# Shaping a minibinder against an OmpA family protein

The target is an OmpA family protein from Aerosakkonema, or possibly one domain of it.

Target sequence: MFIYGHTDSKGDDAYNEKLSQLRAAAVKYYLINVFKVQPNRLQTKGFGKIKPIAPNNNPDGSDNPTGREKNRRVEVLIKT

Starting binder sequence: DDPETIALGVIAIILILYALGLPSEEILDKVKKEYKKRSKKLKKDDKGNFEKFFSKIGKKRPSKEEIEELIKLAEKFGFRIIIEKEN

Predicted complex (target, then binder):
Amino acid sequence: MFIYGHTDSKGDDAYNEKLSQLRAAAVKYYLINVFKVQPNRLQTKGFGKIKPIAPNNNPDGSDNPTGREKNRRVEVLIKT
Amino acid sequence: DDPETIALGVIAIILILYALGLPSEEILDKVKKEYKKRSKKLKKDDKGNFEKFFSKIGKKRPSKEEIEELIKLAEKFGFRIIIEKEN
Repeated sequence: MFIYGHTDSKGDDAYNEKLSQLRAAAVKYYLINVFKVQPNRLQTKGFGKIKPIAPNNNPDGSDNPTGREKNRRVEVLIKT
Repeated sequence: DDPETIALGVIAIILILYALGLPSEEILDKVKKEYKKRSKKLKKDDKGNFEKFFSKIGKKRPSKEEIEELIKLAEKFGFRIIIEKEN
């Protein structure tokens, strides 16, 4: 199972990469500590702000809070 | 990212894993215990969405249609779920 952390566009690249990795790690440690999932079944990566799924800004350049909220996410990939 | 938001999102993920037939009898008791701890401030609609699955735990696995409901529930807590099937 893969756990991918993401941020919106606010902040610099290094900060967002670290924040996104911390989000993924928090989810991983919760799965291990509370639900006793084996650590070797869990892979984590922080992508910072480089993989948006919605526009952070509207076409006119103004802020898009709805798009930024969608980008602030943890993705969980489950292979069956 | 508060602890309750993370916990409730992970609970939805565990219910999805259970629906997909991933085995762990111990996980069901842990899910119920953790939900009771984390759900105190949860909105009535979200409580209803979680609690219909808890009445089925140990009796009936969620259906494919119910997996989609669980995915939407996880999205409310900031989790995007991608299920990749092997061909």

All structures and binding outcomes here are a computer model's predictions, not measurements.

## The second helix

The first mutant carries K30->I in the binder's second helix and is predicted to bind about as tightly as the starting design. Lysine lies against target F35, and isoleucine keeps that contact while also reaching target V34. A branched hydrocarbon suits this nonpolar patch, but the long stem of lysine may already do much the same job. The starting sequence remains the working design.

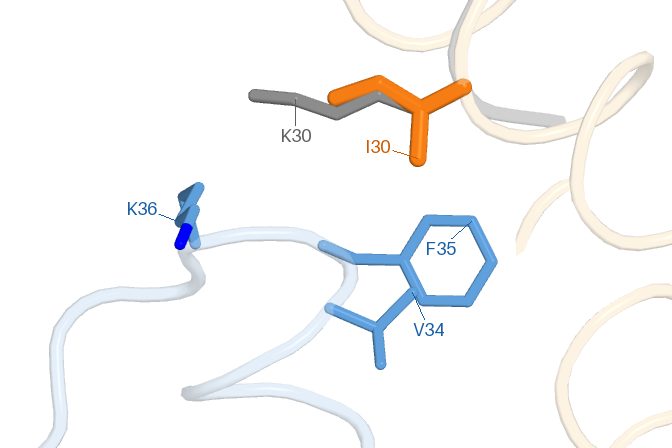
Binder K30->I beside target V34, F35 and K36, with the old side chain in gray, the new one in orange and target residues in blue. Throughout, dashed lines are the polar contacts of just the one model drawn; a bond that most other predictions lack is treated as absent in the text.

Farther along the same helix, the binder mutation K36->R leaves predicted binding essentially unchanged. Both residues are positive, and neither has a lasting contact with the target. A backbone hydrogen bond appears elsewhere, between binder E86 and target T80, without evident benefit. The mutation is not kept.

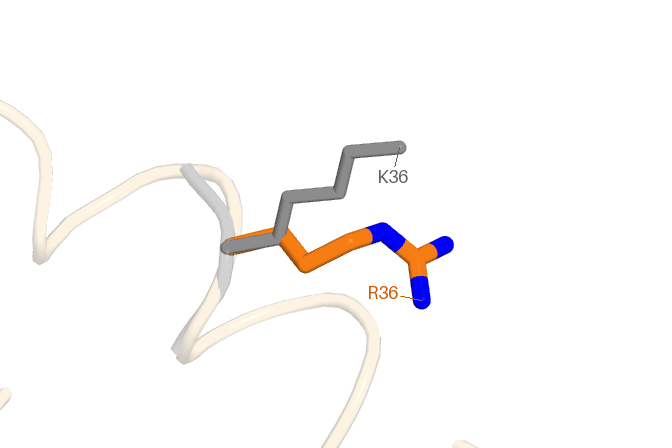
Binder K36->R, with no target residue near enough to be drawn.

## The paired strand and the first helix

With E84->K in its strand, the binder is predicted to bind far more weakly. E84 forms a salt bridge with target K79 and backbone hydrogen bonds with target I78 and T80. In the mutant the pose shifts: K84 pairs its charge with target E75, rests against L77 and bonds to the backbone of V76 and I78. Binder D1 loses target R23 and binder A7 loses target Y30, although binder L8 finds target R23, V27 and V74.

A likely explanation is that the lysine, repelled by K79 and drawn to E75, pulls the strand out of its original register. The working design keeps E84.

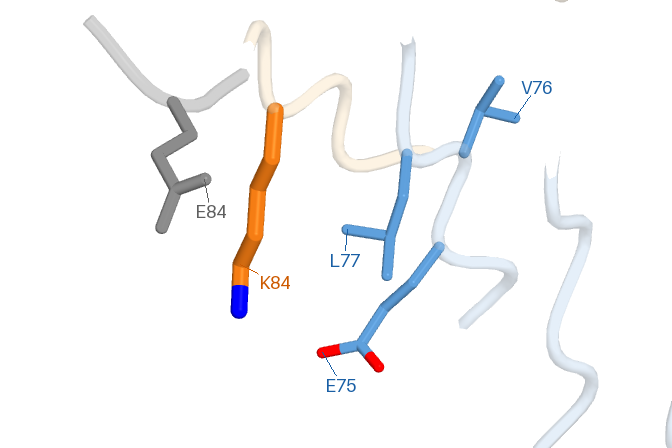
Binder E84->K near target E75, V76 and L77, with the old binder laid onto the new pose.

The next mutant combines E34->Y in the second helix with E84->V in the strand, and predicted binding weakens. Tyrosine still touches target Y30, V34 and F35 but lacks the glutamate's hydrogen bond to Y30. Valine preserves the backbone bonds to target I78 and T80 while giving up the contact and salt bridge with K79. New contacts, from binder I6 to target A26 and Y30 and from binder V10 to target V27, do not compensate. Either lost polar interaction could be responsible, and both mutations are dropped.

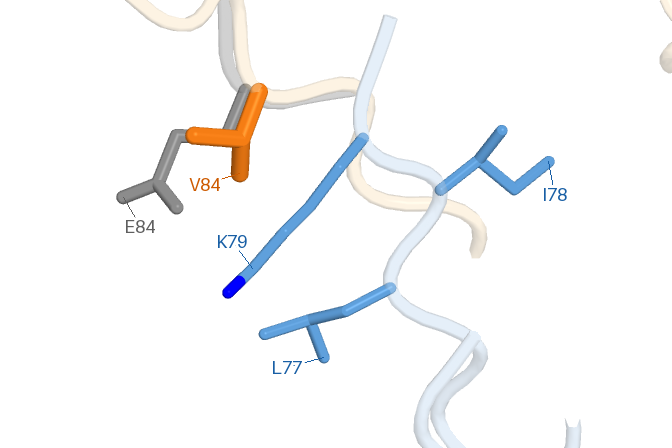
Binder E84->V beside target L77, I78 and K79.

Pairing I11->N in the first helix with I82->L in the strand gives a mutant that is expected to bind more weakly. Leucine reproduces the contacts of I82, bonding to the backbone of target V76 and I78 and lying against L77. I11 only grazes target F35, and asparagine is similarly peripheral to Y30 and F35. Elsewhere, binder L17 loses target M1. Asparagine is polar and a poor helix former, so it may unsettle the helix, but the change of shape at position 82 cannot be excluded. Neither is retained.

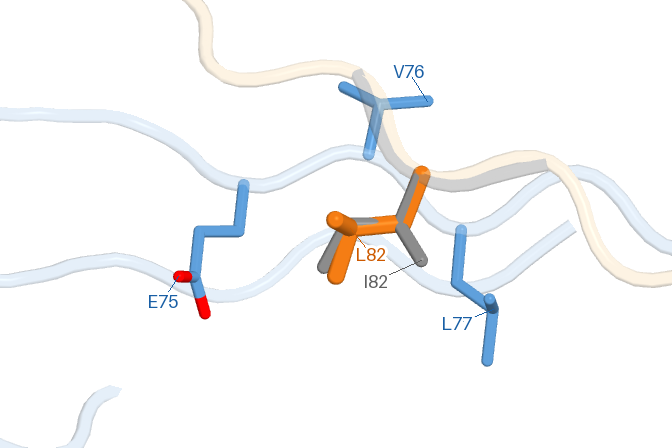
Binder I82->L alongside target E75, V76 and L77.

D1->S at the binder's amino terminus comes together with I14->M in the first helix, and this mutant is predicted to bind more tightly. Serine gives up the aspartate's contact and salt bridge with target R23. Methionine stays against target F35 but loses the isoleucine's contact with L31. These losses do not explain the gain. Flexible methionine may fit the nonpolar surface more comfortably, or an exposed terminal salt bridge may be worth little, but neither mutation can be credited alone. Both enter the working design.

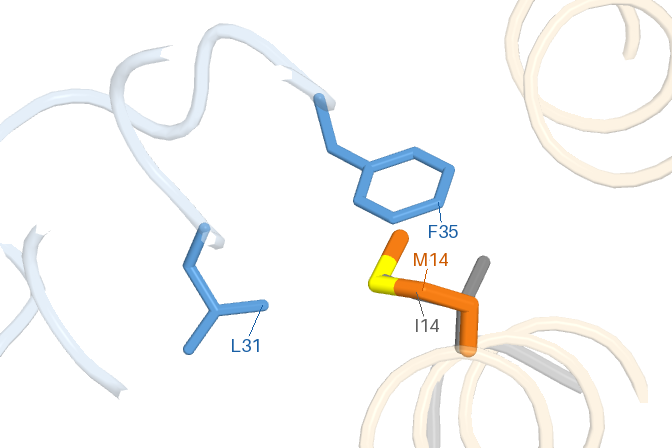
Binder I14->M next to target L31 and F35.

On this new background, L17->F in the first helix and K85->Q in the strand make no appreciable difference to predicted binding. Leucine touches target I78, whereas the larger phenylalanine spans both M1 and I78. Position 85 merely brushes target T80 with either side chain. The site appears to have room for an aromatic ring without needing one, and the working design stays as it is.

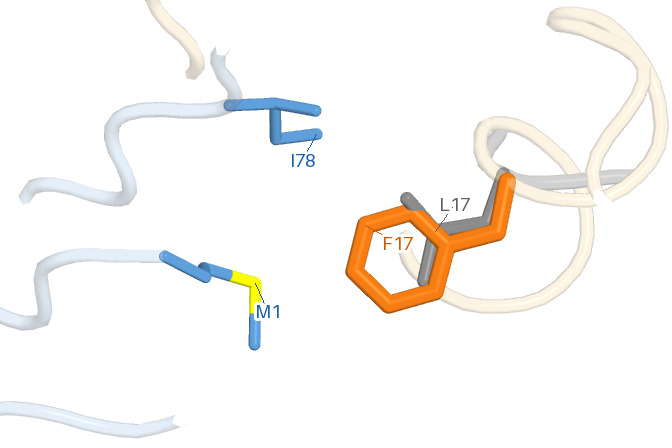
Binder L17->F with target M1 and I78.

## The loops at the rim

The mutation E86->N, in the binder's carboxy-terminal tail, is neutral for predicted binding. In the working design, E86 shares a backbone hydrogen bond with target T80. Asparagine sits against T80 and also bonds to its backbone, while binder E84 regains its salt bridge with target K79. The tail seems to exchange one polar arrangement for another of similar value, and E86 stays.

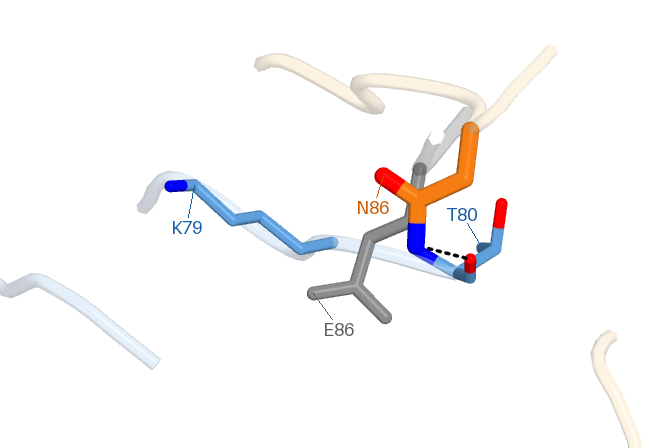
Binder E86->N near target K79 and T80.

P23->E changes the loop between the binder's first two helices, and the mutant is predicted to bind more tightly. Proline makes no sustained contact with the target, but glutamate forms a salt bridge with target R41. Binder M14 also gains a contact with target V37. Because this mutation comes alone, the gain belongs to it. The new charge pair is the likeliest reason, although removing a rigid proline may also let the loop and neighboring helix settle. E23 joins S1 and M14 in the working design.

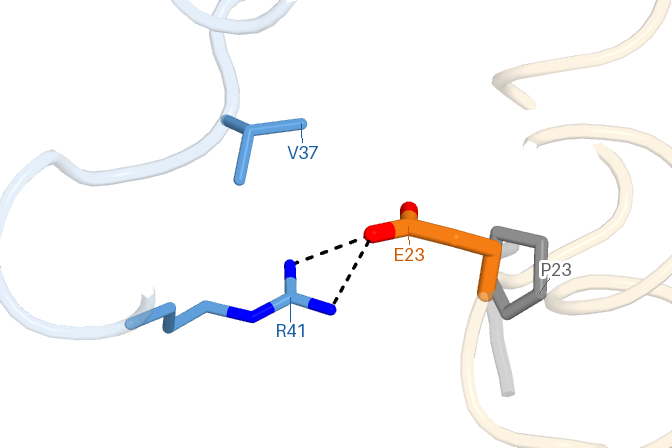
Binder P23->E with target V37 and R41.

## The strand and its surroundings

A mutant with the adjacent strand mutations R80->E and I81->V shows about the same predicted affinity as the updated working design. R80 touches target I53 and forms a salt bridge with E75, but lies near the positive R73. Glutamate reverses the arrangement, pairing with target R73 while lying near the negative E75. Each charge thus meets both attraction and repulsion, which may explain the tie, and the backbone bonds to target V74 and V76 persist.

The shorter V81 draws back from target V76, which binder I13 now touches, and binder I82 gains target E75. Neither mutation is carried forward.

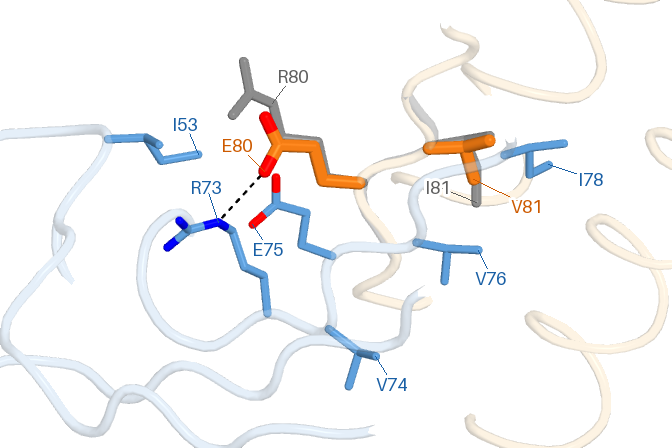
Binder R80->E and I81->V among target I53, R73, V74, E75, V76 and I78.

Predicted binding holds steady when L22->Q in the loop is combined with I83->W in the strand. Both original residues only skim the target around I78 and T80, with L22 also near R41 and K79. Q22 settles against target T80 and uses its backbone to hydrogen-bond with R41, while W83 bonds to T80. Hydrogen bonds at a rim often just replace bonds to water, which could be why these add nothing evident. The pair is set aside.

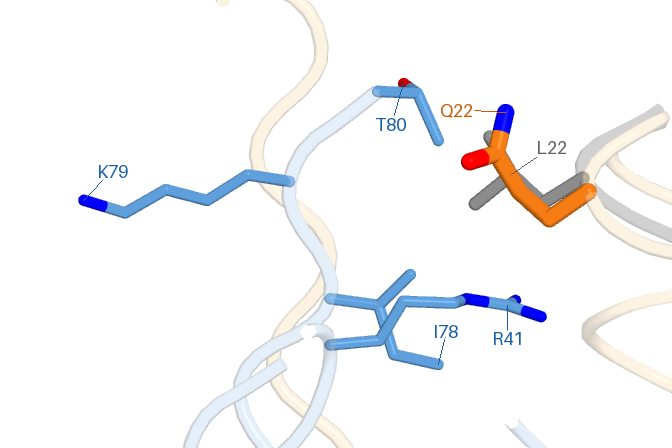
Binder L22->Q near target R41, I78, K79 and T80.

R38->A in the second helix and I81->A in the strand together leave modelled affinity about level. Position 38 loses a glancing contact with target Y30, and A81 scarcely reaches target V76. Binder I13, M14 and K30 gain contacts with target V76, L31 and V34, respectively, while binder I27 loses target F35 and binder E34 no longer rests against target Y30. This repacking may offset the smaller side chains. The working design is unchanged.

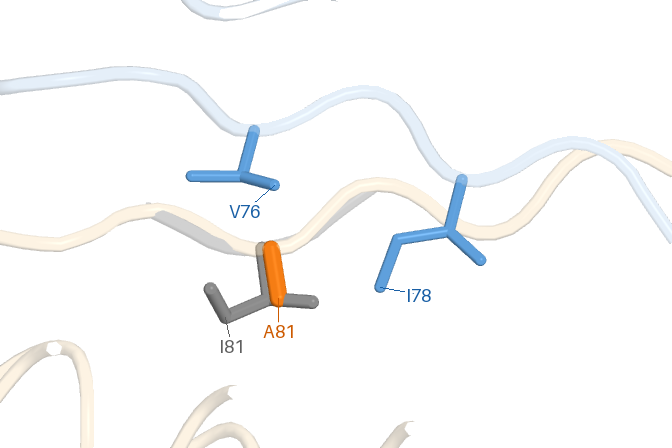
Binder I81->A beside target V76 and I78.

With E86->M in the tail, the binder is expected to bind about as tightly as before. In the current working design, E86 lies against target K79 and forms a salt bridge with it. Methionine loses the charge pair but touches both K79 and T80 and makes a backbone hydrogen bond with T80. Since glutamate, asparagine and methionine fare alike, this position seems to have little chemical preference. The mutation is not adopted.

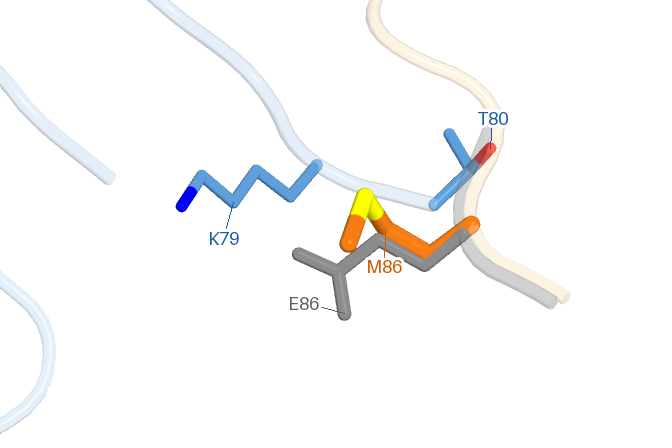
Binder E86->M next to target K79 and T80.

## The amino terminus and the helix ends

The next mutant carries S1->D at the terminus and R38->V in the second helix, and it is predicted to bind more weakly. Serine has only a faint contact with target R23, and aspartate restores the salt bridge there. Valine loses the arginine's slight contact with target Y30.

Alanine also lost that contact in a mutant with no net penalty, so the loss alone is an unconvincing cause. Aspartate may be unfavorable, consistent with the earlier gain when it was replaced, or beta-branched valine may suit the helix poorly. No mutant separates these possibilities, and S1 and R38 remain.

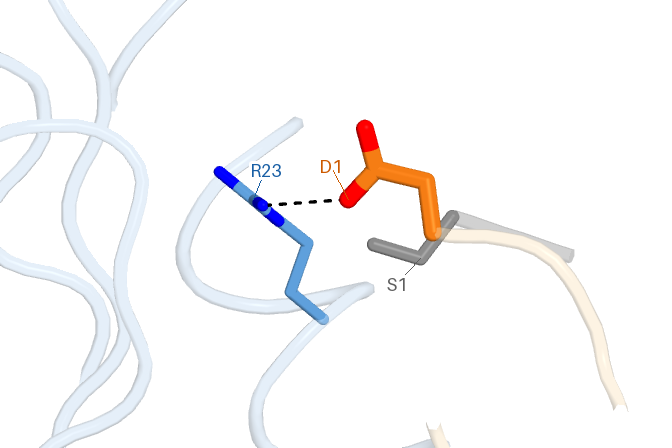
Binder S1->D with target R23.

L20->F at the end of the first helix, combined with I81->V in the strand, has little effect on computed binding. Leucine is only loosely in touch with target I78 and T80, whereas phenylalanine rests against T80. Position 81 trades target V76 for I78, while binder I13 covers V76 and binder I83 gains I78. The nonpolar contacts appear to be redistributed with no net advantage, and neither mutation is kept.

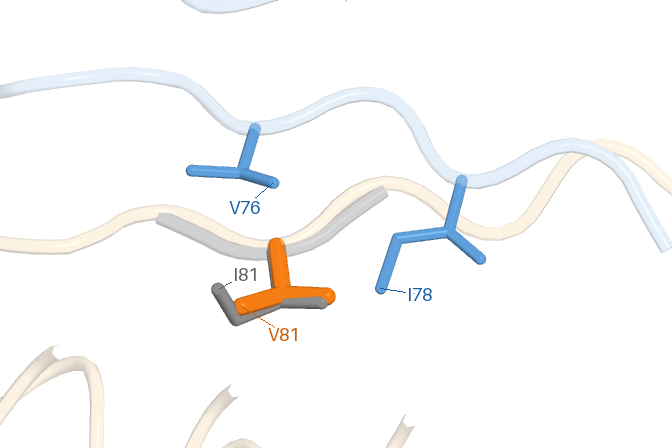
Binder I81->V alongside target V76 and I78.

The single mutation L20->T gives predicted binding on a par with the working design. Threonine makes firmer contact with target T80 than leucine does. Binder I13 gains target M1 and V76, and binder M14 gains target L31, while binder I81 loses V76. Both a small polar residue and a large aromatic one seem to be tolerated at position 20, suggesting that it contributes little. L20 stays.

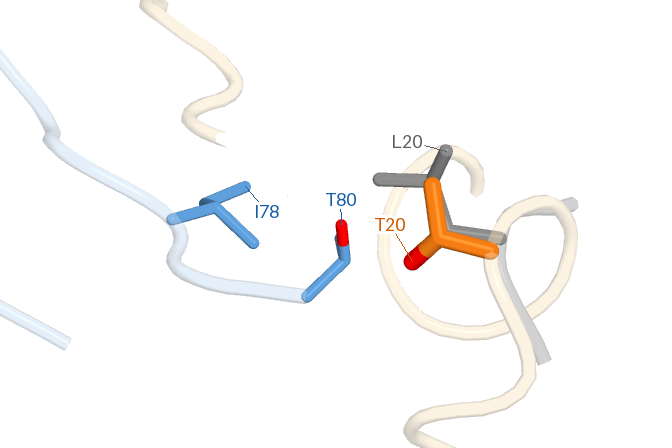
Binder L20->T near target I78 and T80.

## The whole interface

The best design overall carries D1->S, I14->M and P23->E. It is predicted to bind far more tightly than the starting design, and its interface is modelled with confidence.

Final binder sequence: SDPETIALGVIAIMLILYALGLESEEILDKVKKEYKKRSKKLKKDDKGNFEKFFSKIGKKRPSKEEIEELIKLAEKFGFRIIIEKEN

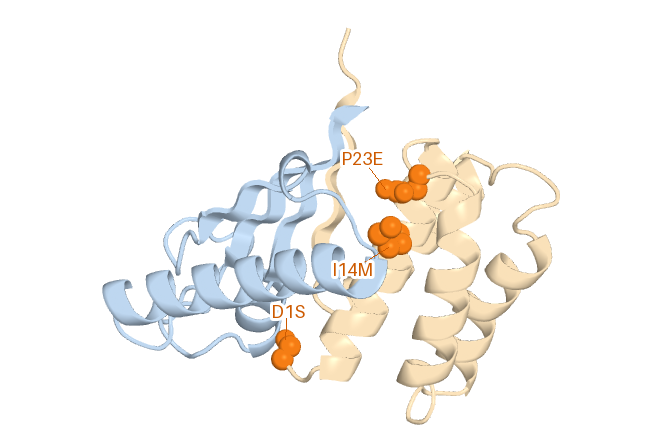
The final complex, with the target in pale blue, the binder in pale orange and side chains that differ from the start as orange spheres.

The predictions favor a binder that pairs a strand with the target and covers the neighboring nonpolar surface with helices. Binder G78, R80, I82 and E84 supply backbone hydrogen bonds along target V74, V76, I78 and T80, supported by the hydrophobic side chains of binder F79, I81 and I82. Binder A7, V10, M14, I27 and V31, with the stem of K30, cover the patch formed by target Y30, L31, F35 and V37, while binder L17 meets target M1 and I78. Nonpolar side chains suit these sites, although several were never varied.

Around this core, the predictions favor well-placed acidic residues: glutamate at binder position 23 for target R41, at 84 near target K79, and possibly at 34 for its hydrogen bond to target Y30. Binder S1 and M14 are favored as a pair. Positions 17, 20, 30, 80, 81 and 86 accept the substitutions tried, some only tested in combination, without a predicted gain.

The clearest thing to avoid is lysine at binder position 84, which shifts the modelled strand pairing. The combinations E34->Y with E84->V, I11->N with I82->L, and S1->D with R38->V are also disfavored. Extra contacts alone are a poor guide: the predictions favor preserving the strand register and nonpolar core while giving target R41 an acidic partner.